# Reshaping a minibinder against SsrA-binding protein

The surface this minibinder covers lies near the N-terminus of SsrA-binding protein from the Microgenomates group. It consists of a short helix and the strand and loop segments beside it, where two phenylalanines sit among positively charged side chains. All binding outcomes described here are predictions, drawn from complexes that are modelled rather than measured.

The target sequence is: MNIRNKKAFFDYTILERIEAGVSLTGAEVKSLKAGHAQLDGAFVRIIGSEAYLVNAQIFPFMYARPEGYEPRRTRKLLLHKKELLHLKSKIDGANLTLIPLCWYTKGPLVKLKIGLAQGRKQYEKRELKRRKDQKRELEREFRGKVK

The 94-residue binder starts as: MKEKFFEILEKVAKVVEDNKRLQKLAKKVEELVEEVNASDDLLEIILEEAQQGIQNLLGDEDASFESISKMSEEDAEDLLEFLYERFSELKAEQ

Computed backbone of the complex, before any changes:
């Protein structure tokens, strides 16, 4: 089983990848193993000494939907303390974010790969676009002078 | 610049040659690339995004478009879906 956050692989530079456990119900584990989940729009937040997966959608398993089940409920991540401190130090004072990359199985367990990611290099893309826009404008002016 | 996307799609089509659904998706992307009226600047941005995706999917910072042959079918599907979405967005803006 492998459920990817597809857009994240194209929208971010992924600097580090960390395996995390997730606090899940038995029904959620069954849904994930059946592929009934998605990560689009999900993110990871560190609050105090804990990490949380926010806005990740796990669909209800089987034919019944238990009353009060929230598919996008916030879920606690299970990380080693050293990993949590490392991620927190990297995020503080830097333009880095934590995003979920994929759900997968490791033996009987469901795991989440999370990524320490930098938003796409928009300043480089804007600078490149600015230079090409300038080149096109000069080319238009040159064509106007040459009949 | 469109030529580079056609080269990418050719390589992807080889990776997914036994998957009729993904072959059809690759053809849809090819049609979108042909139909879009986008500047070379915008196409170059999409190429940079595609290269980043390949590097991330393969876990290889040095991966290039030649590395597409190393992709699994699942990776190739993700690349195709990215291109489909990006070129669909460009066409919708025309």
């Amino acid at each position: 089983m492998n459920i990817r956050n597809k857009k994240a692989f194209f929208d971010y530079t992924i600097l580090e990848r960390i395996e995390a456990g997730v606090s899940l119900t038995g029904a959620e584990v069954k849904s994930l193993k059946a592929g009934h989940a998605q990560l689009d729009g999900a993110f990871v937040r560190i609050i105090g000494s804990e990490a949380y997966l926010v806005n990740a959608q796990i669909f209800p398993f089987m034919y019944a939907r238990p009353e009060g089940y929230e598919p996008r409920r916030t879920r606690k991540l299970l990380l080693h303390k050293k990993e949590l401190l490392h991620l927190k130090s990297k995020i503080d004072g830097a333009n880095l974010t934590l995003i979920p990359l994929c759900w997968y199985t490791k033996g009987p367990l469901v795991k989440l790969k999370i990524g320490l990611a930098q938003g796409r290099k928009q300043y480089e893309k804007r600078e490149l676009k600015r230079r090409k826009d300038q080149k096109r404008e000069l080319e238009r002016e040159f064509r106007g002078k040459v009949k | 610049m469109k030529e580079k996307f056609f080269e990418i799609l050719e390589k992807v089509a080889k990776v997914v040659e036994d998957n009729k659904r993904l072959q059809k998706l690759a053809k849809k992307v090819e049609e979108l690339v042909e139909e879009v009226n986008a500047s070379d600047d915008l196409l170059e941005i999409i190429l940079e995004e595609a290269q980043q995706g390949i590097q991330n999917l393969l876990g290889d910072e040095d991966a290039s478009f030649e590395s597409i042959s190393k992709m699994s079918e699942e990776d190739a599907e993700d690349l195709l879906e990215f291109l489909y979405e990006r070129f669909s967005e460009l066409k919708a803006e025309q």

The starting binder meets the target with its helices 3 and 5. Each mutant is made from the current lead, the best design up to that point, and is compared with it.

## Helix 5 opposite the target's Arg4

The first mutation is D75T, in helix 5, where the binder's Asp75 forms a salt bridge with the target's Arg4. The modelled interaction gets weaker, and the starting design stays in the lead. The mutant cannot be placed reliably on the target, so its contacts are unknown. Threonine is uncharged and less suited to a helix, and either property could contribute.

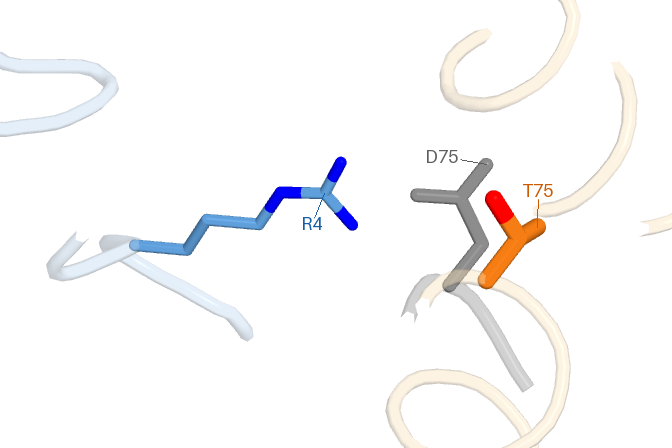
The D75T site with the target's Arg4, showing the old side chain in gray, the new one in orange and target residues in blue. Throughout, dashed lines are the polar contacts of just the one model drawn; the text counts only contacts that most of the models share.

One turn along, D78I replaces an aspartate that also pairs with Arg4 and rests against the target's Lys6. The prediction is essentially unchanged, and the mutation is not kept. Ile78 touches Lys6 and the target's Phe10, but both it and the binder's Glu74 lack the earlier salt bridges to Arg4. New nonpolar contact may roughly pay for the lost charge pairs.

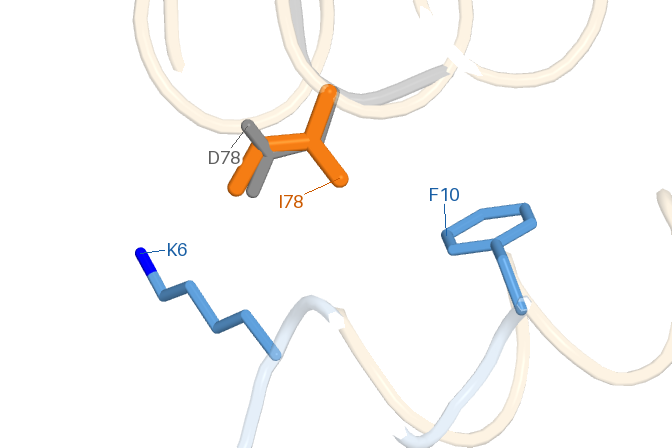
D78I with the target's Lys6 and Phe10, the old binder laid onto the new pose.

## Helix 3 and the loop before it

The binder's Gly53, in helix 3, only grazes the target's Phe9 and Phe10. With G53R, the design comes out far behind in the prediction and is dropped. No dependable binding pose emerges. Glycine probably lets the helix approach the two rings closely, leaving no room for a long, charged side chain.

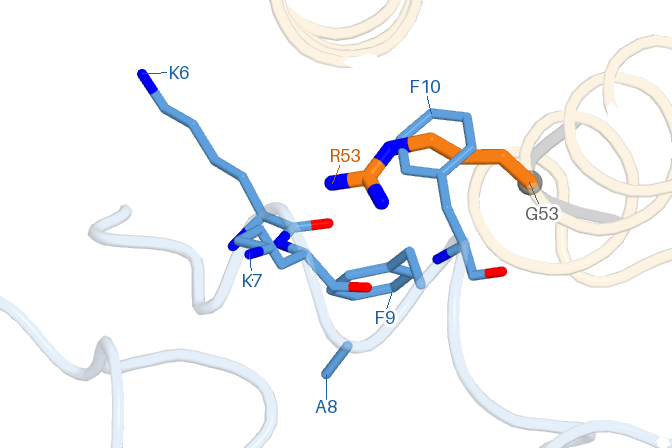
G53R with target residues Lys6 through Phe10, the mutant laid onto the earlier design's pose.

N56Q lengthens a binder side chain by one methylene group. The original Asn56 hydrogen bonds to the backbone of the target's Phe9 and Tyr12 and lies against Phe9 and Ile14, while its own backbone bonds to Arg17. The mutation is predicted to impair binding severely, and the mutant's placement is uncertain. Backbone partners have little freedom to move, so the same amide on a longer stalk probably cannot meet them.

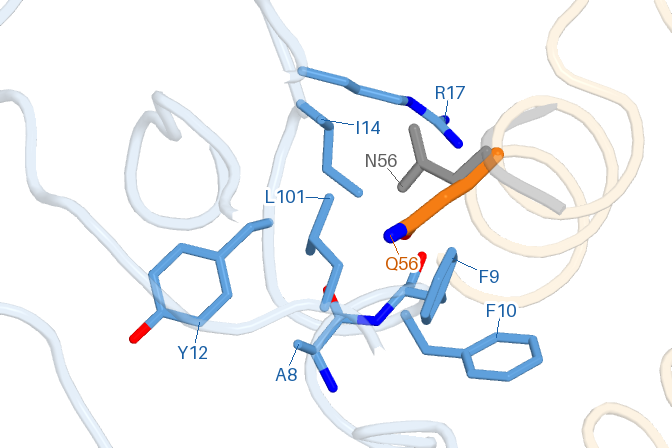
N56Q amid target residues including Phe9, Tyr12, Ile14 and Arg17, the mutant laid onto the earlier design's pose.

E48H alters a helix 3 glutamate that has no lasting contact with the target. This mutant is inferior by the score, so the lead stands. Its pose is unreliable too, and the contacts offer no explanation.

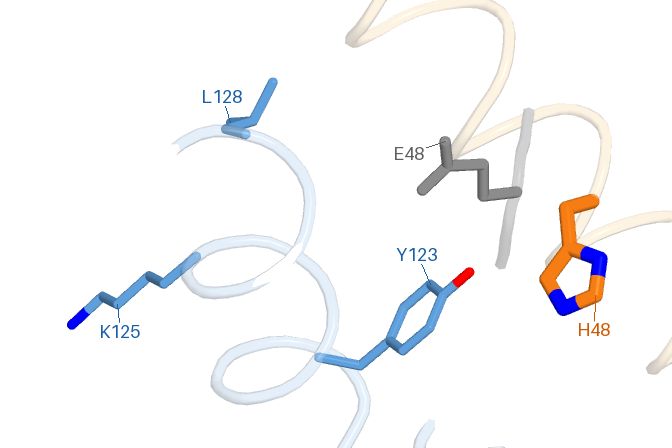
The E48H site with the target's Tyr123, Lys125 and Leu128.

In the loop before helix 3, S39D changes a serine that likewise makes no consistent contact. The modelled interaction weakens, and the mutation is discarded. Asp39 forms a salt bridge with the target's Lys132, and the binder's Asp41 forms another with Lys135. However, the pose shifts, and the binder's Gln52 loses its hold on Phe10 and Tyr12. New bridges at the edge apparently do not make up for the altered seating.

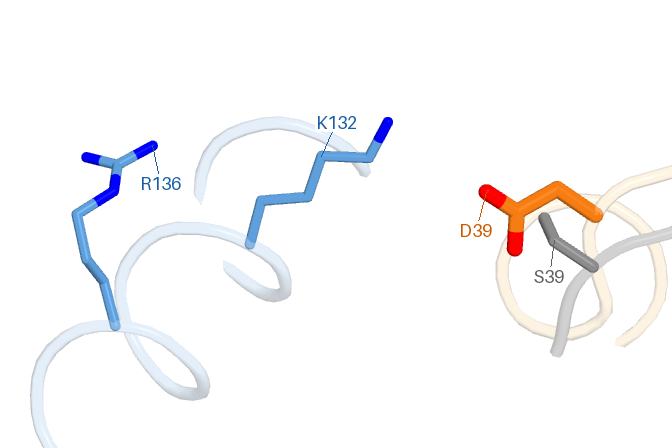
The S39D site with the target's Lys132 and Arg136.

## Around the target's Phe9, Phe10 and Asp11

E49K reverses the charge of a helix 3 glutamate that only brushes the target's Phe10 and Arg120. The modelled interaction gets much stronger, and this mutant becomes the current lead. Lys49 forms salt bridges with the target's Asp11 and with Glu124, in a helix near the C-terminus, and lies along Tyr123 and Glu124. The binder's Ile45 also gains contact with Glu127. The likely reason is that a positive charge now sits between two acids that would have repelled glutamate.

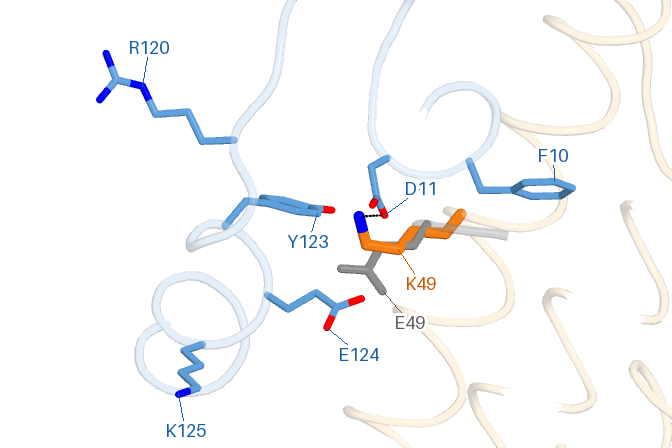
The E49K site with target residues including Asp11, Arg120, Tyr123 and Glu124.

Back in helix 5, L79F enlarges a leucine that sits against the target's Phe10. The mutant comes out level in the prediction, and leucine stays. Phe79 touches the same ring, while contacts elsewhere are both gained and lost. An aromatic side chain seems to offer nothing here that leucine does not already supply.

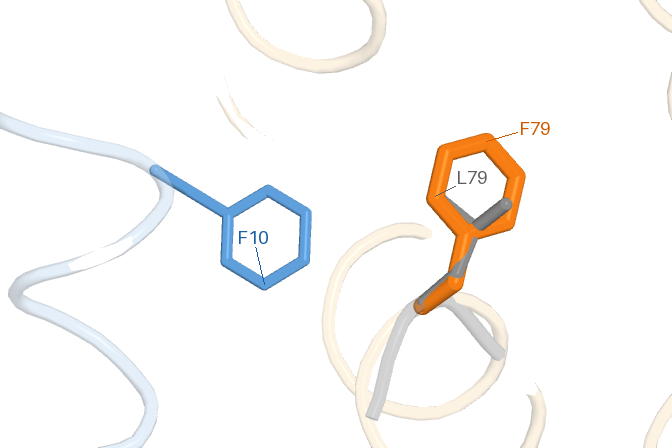
The L79F site with the target's Phe10.

N56Y puts a ring in place of the asparagine that bonds to the backbone of the target's Phe9 and Tyr12. The result is far inferior by the score and is set aside. The pose shifts, Tyr56 lies against Arg4 and Phe9, and the binder's Lys49 loses its salt bridge to Asp11. As with glutamine, the larger side chain probably cannot reproduce asparagine's close fit to the backbone.

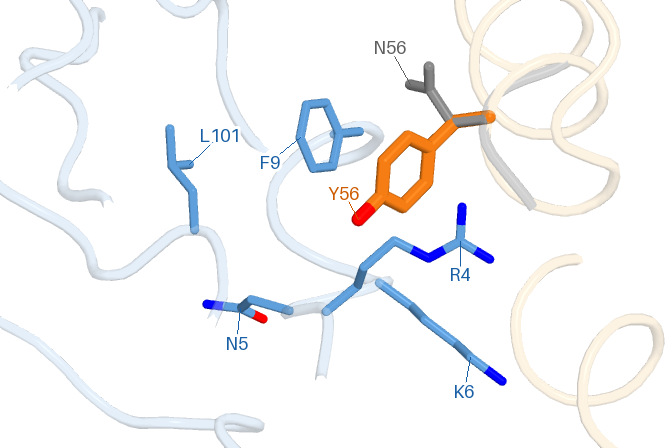
N56Y with target residues including Arg4, Phe9 and Leu101, the old binder laid onto the new pose.

In the current lead, the binder's Asp78 forms salt bridges with both Arg4 and Lys6 of the target. D78M is predicted to improve binding and is carried forward alongside E49K. Met78 spreads across Arg4, Lys6 and Phe9, and the binder's Asn56 gains a hydrogen bond to the backbone of Ile14, although a few other contacts lapse. Arginine and lysine have long hydrocarbon stems, so a flexible nonpolar side chain can fit against them. Branched isoleucine, tried in the starting design, may be less able to adapt.

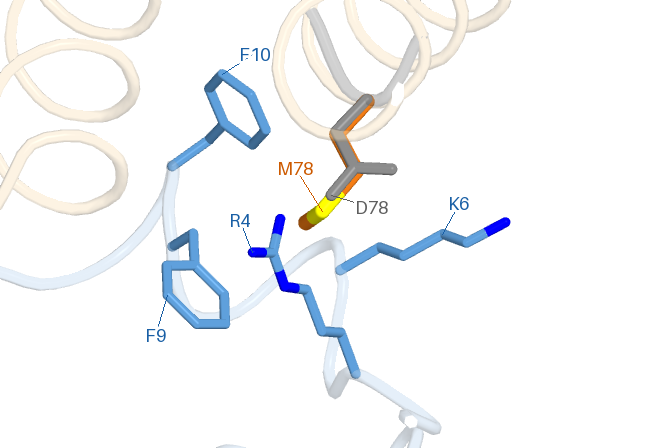
The D78M site with the target's Arg4, Lys6, Phe9 and Phe10.

K49Q removes the charge from the binder lysine that pairs with the target's Asp11 and touches Glu124. The modelled interaction becomes far weaker, so lysine is retained. Gln49 touches only Arg120, and the binder's Gln52 loses several contacts as well. Since both glutamate and glutamine fare much worse than lysine, the position appears to need positive charge, beyond the mere absence of an acid.

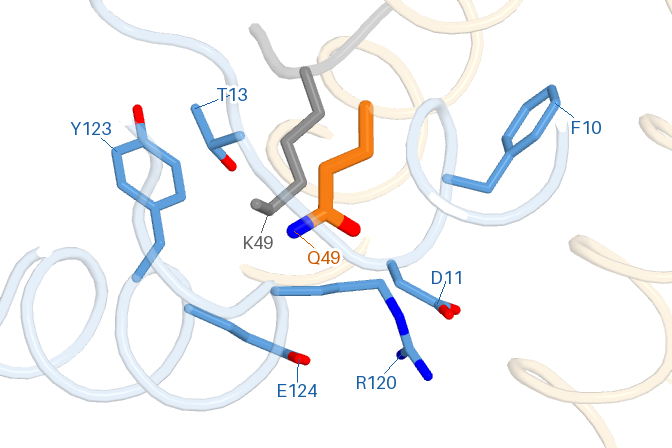
The K49Q site with target residues including Asp11, Arg120 and Glu124.

## From the target's Lys6 to Thr13

E81G removes a helix 5 side chain that forms a salt bridge with the target's Lys6. The prediction hardly moves, and the current lead is kept. Gly81 makes no regular contact with the target. The lost bridge seems to contribute little, perhaps because water competes well for such charges.

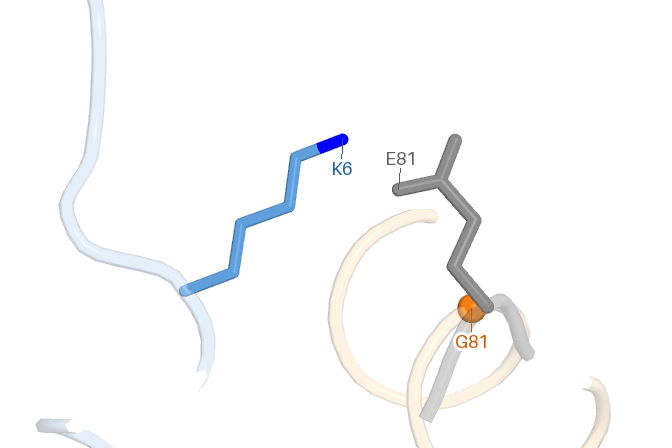
The E81G site with the target's Lys6.

In helix 3, the binder's Gln52 hydrogen bonds to the target's Thr13 and to the backbone of Phe10 and Tyr12, and it leans on Tyr12. The Q52I mutant comes out ahead in the prediction and takes over as the current lead. Ile52 only skims Phe9, Phe10, Tyr12 and Thr13, which does not by itself explain the gain. Elsewhere, the binder's Lys49 regains its salt bridge to Glu124, and Glu85 regains one to Lys7. A compact nonpolar residue may let these neighbours settle better.

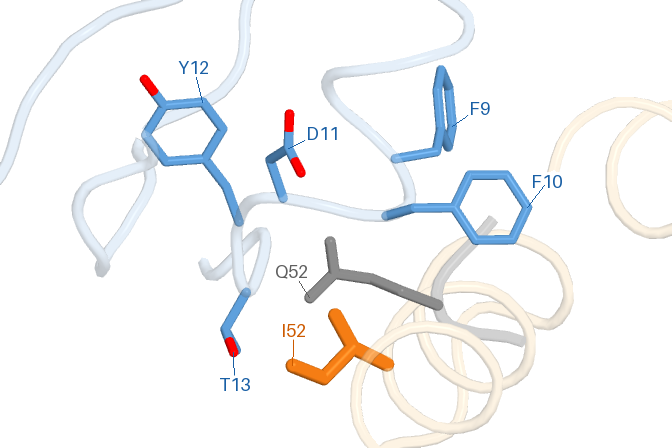
The Q52I site with target residues Phe9 through Thr13.

M78W adds bulk where the binder's methionine now covers the target's Arg4, Lys6, Phe9 and Phe10. It is predicted to impair binding greatly, and methionine remains. Trp78 touches the same four residues, but the pose shifts. Asn56 loses its bond to the backbone of Ile14, and Lys49 ends up near the like charge of the target's Arg120. The rigid double ring is probably too large for a space that accepts methionine or isoleucine.

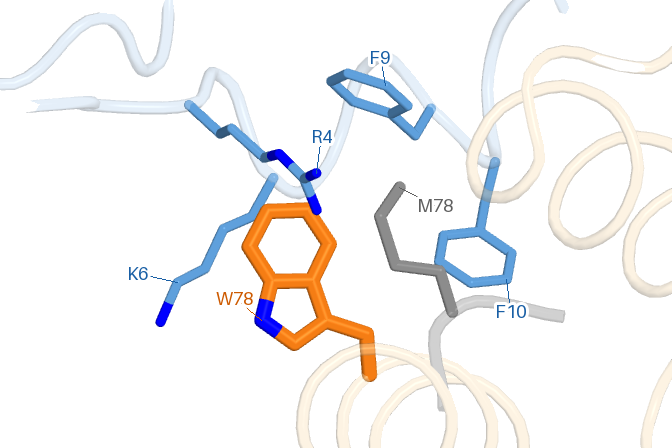
The M78W site with the target's Arg4, Lys6, Phe9 and Phe10.

F82W enlarges another helix 5 residue, a phenylalanine resting on the target's Phe10. The two designs are about equal by the score, and the mutation is not adopted. Trp82 keeps that contact and reaches Lys6, while the binder's Glu85 switches its salt bridge from Lys7 to Lys6. This position seems to have room for a bigger ring without benefiting from it.

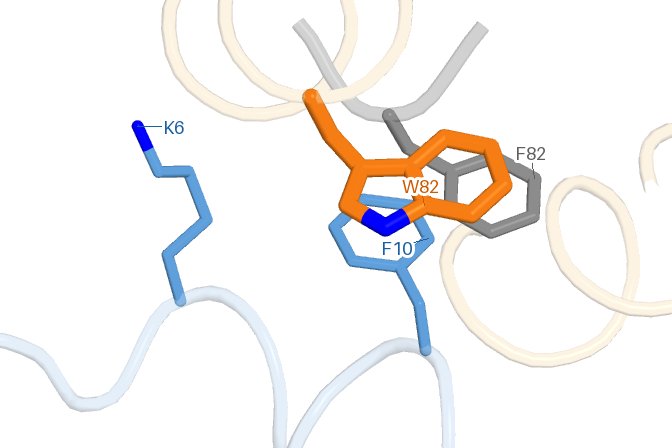
The F82W site with the target's Lys6 and Phe10.

I52V trims one carbon from the binder isoleucine that lightly contacts the target's Phe9, Phe10, Tyr12 and Thr13. Predicted binding holds steady, and isoleucine is kept. Val52 makes the same glancing contacts, which suggests that compact, nonpolar character matters more here than exact length.

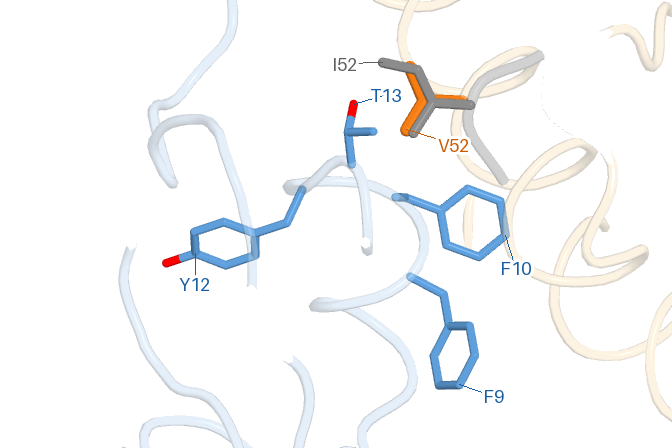
The I52V site with the target's Phe9, Phe10, Tyr12 and Thr13.

## Beside the target's Arg4 and Phe9

E74H changes a helix 5 glutamate that, in the current lead, has only slight contact with the target's Arg4. The mutant falls behind in the prediction and is left aside. His74 sits against Arg4, but the binder's Ile45 loses contact with Glu127 and Arg131, and Lys49 no longer lies against Glu124. Those distant losses, or the removal of an acid near a basic patch, may outweigh the new contact.

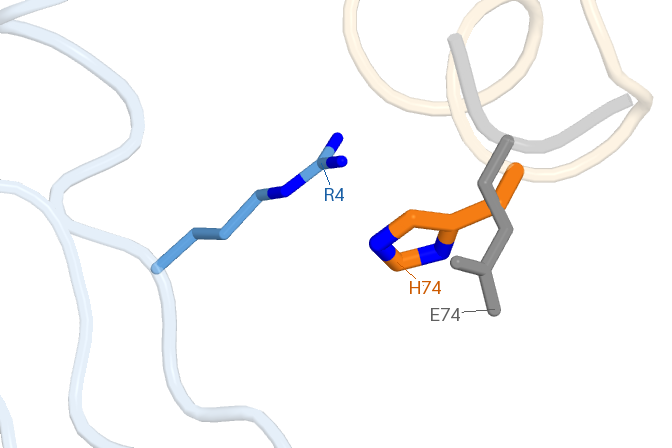
The E74H site with the target's Arg4.

N56W replaces the binder asparagine that now bonds to the target's backbone at Phe9, Tyr12 and Ile14. The modelled interaction gets weaker, and the current lead is unchanged. In a shifted pose, Trp56 touches Arg4, Lys6, Phe9, Leu101 and Cys102 and bonds to the backbone of Asn5, while Lys49 loses its salt bridges to Asp11 and Glu124. The broad new contact may soften the loss, but like glutamine and tyrosine, tryptophan seems unable to stand in for asparagine's hydrogen bonds.

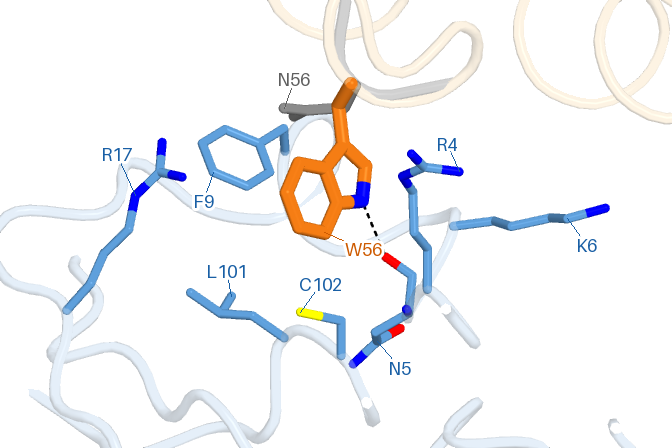
N56W with target residues including Arg4, Asn5, Phe9, Leu101 and Cys102, the old binder laid onto the new pose.

## The whole interface

The best design carries E49K, D78M and Q52I. It comes out far ahead of the starting binder in the prediction, and its interface is modelled with confidence.

Its sequence is: MKEKFFEILEKVAKVVEDNKRLQKLAKKVEELVEEVNASDDLLEIILEKAQIGIQNLLGDEDASFESISKMSEEDAEMLLEFLYERFSELKAEQ

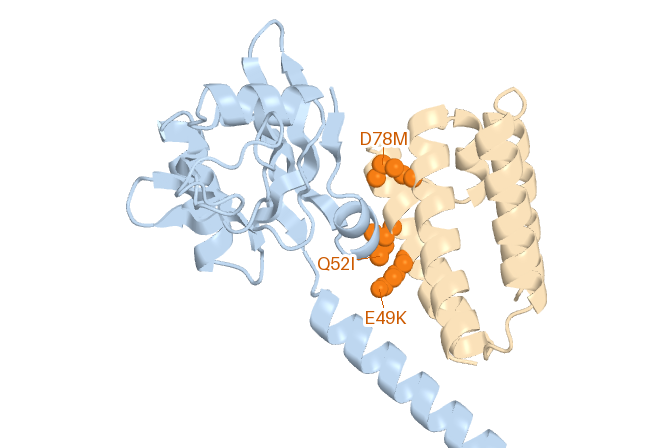
The final complex, with the target in pale blue, the binder in pale orange and the side chains that differ from the start as orange spheres.

On helix 3, the predictions favor lysine at binder position 49, facing the target's Asp11 and Glu124, and asparagine at 56, bonded to the backbone of Phe9, Tyr12 and Ile14. Between them, they favor isoleucine or valine at 52 and keeping glycine at 53. The binder's Leu42 and Ile45 extend the interface onto the target helix bearing Glu127, Leu128 and Arg131, though neither position was varied.

Around the target's Phe9 and Phe10, the predictions favor nonpolar cover, with flexible methionine at binder position 78. Leucine or phenylalanine serves at 79, and phenylalanine or tryptophan at 82. Acids near Arg4 are worth keeping at 74 and 75, whereas the salt bridge from position 81 to Lys6 appears dispensable.

The predictions argue against glutamate or glutamine at 49 and against larger side chains at 53 and 56. They also disfavor tryptophan at 78, histidine at 48 and aspartate at 39. Every mutant seen to shift the pose is predicted to bind more weakly despite its new contacts, so the favored changes are those that suit the local chemistry while leaving the binder seated as it is.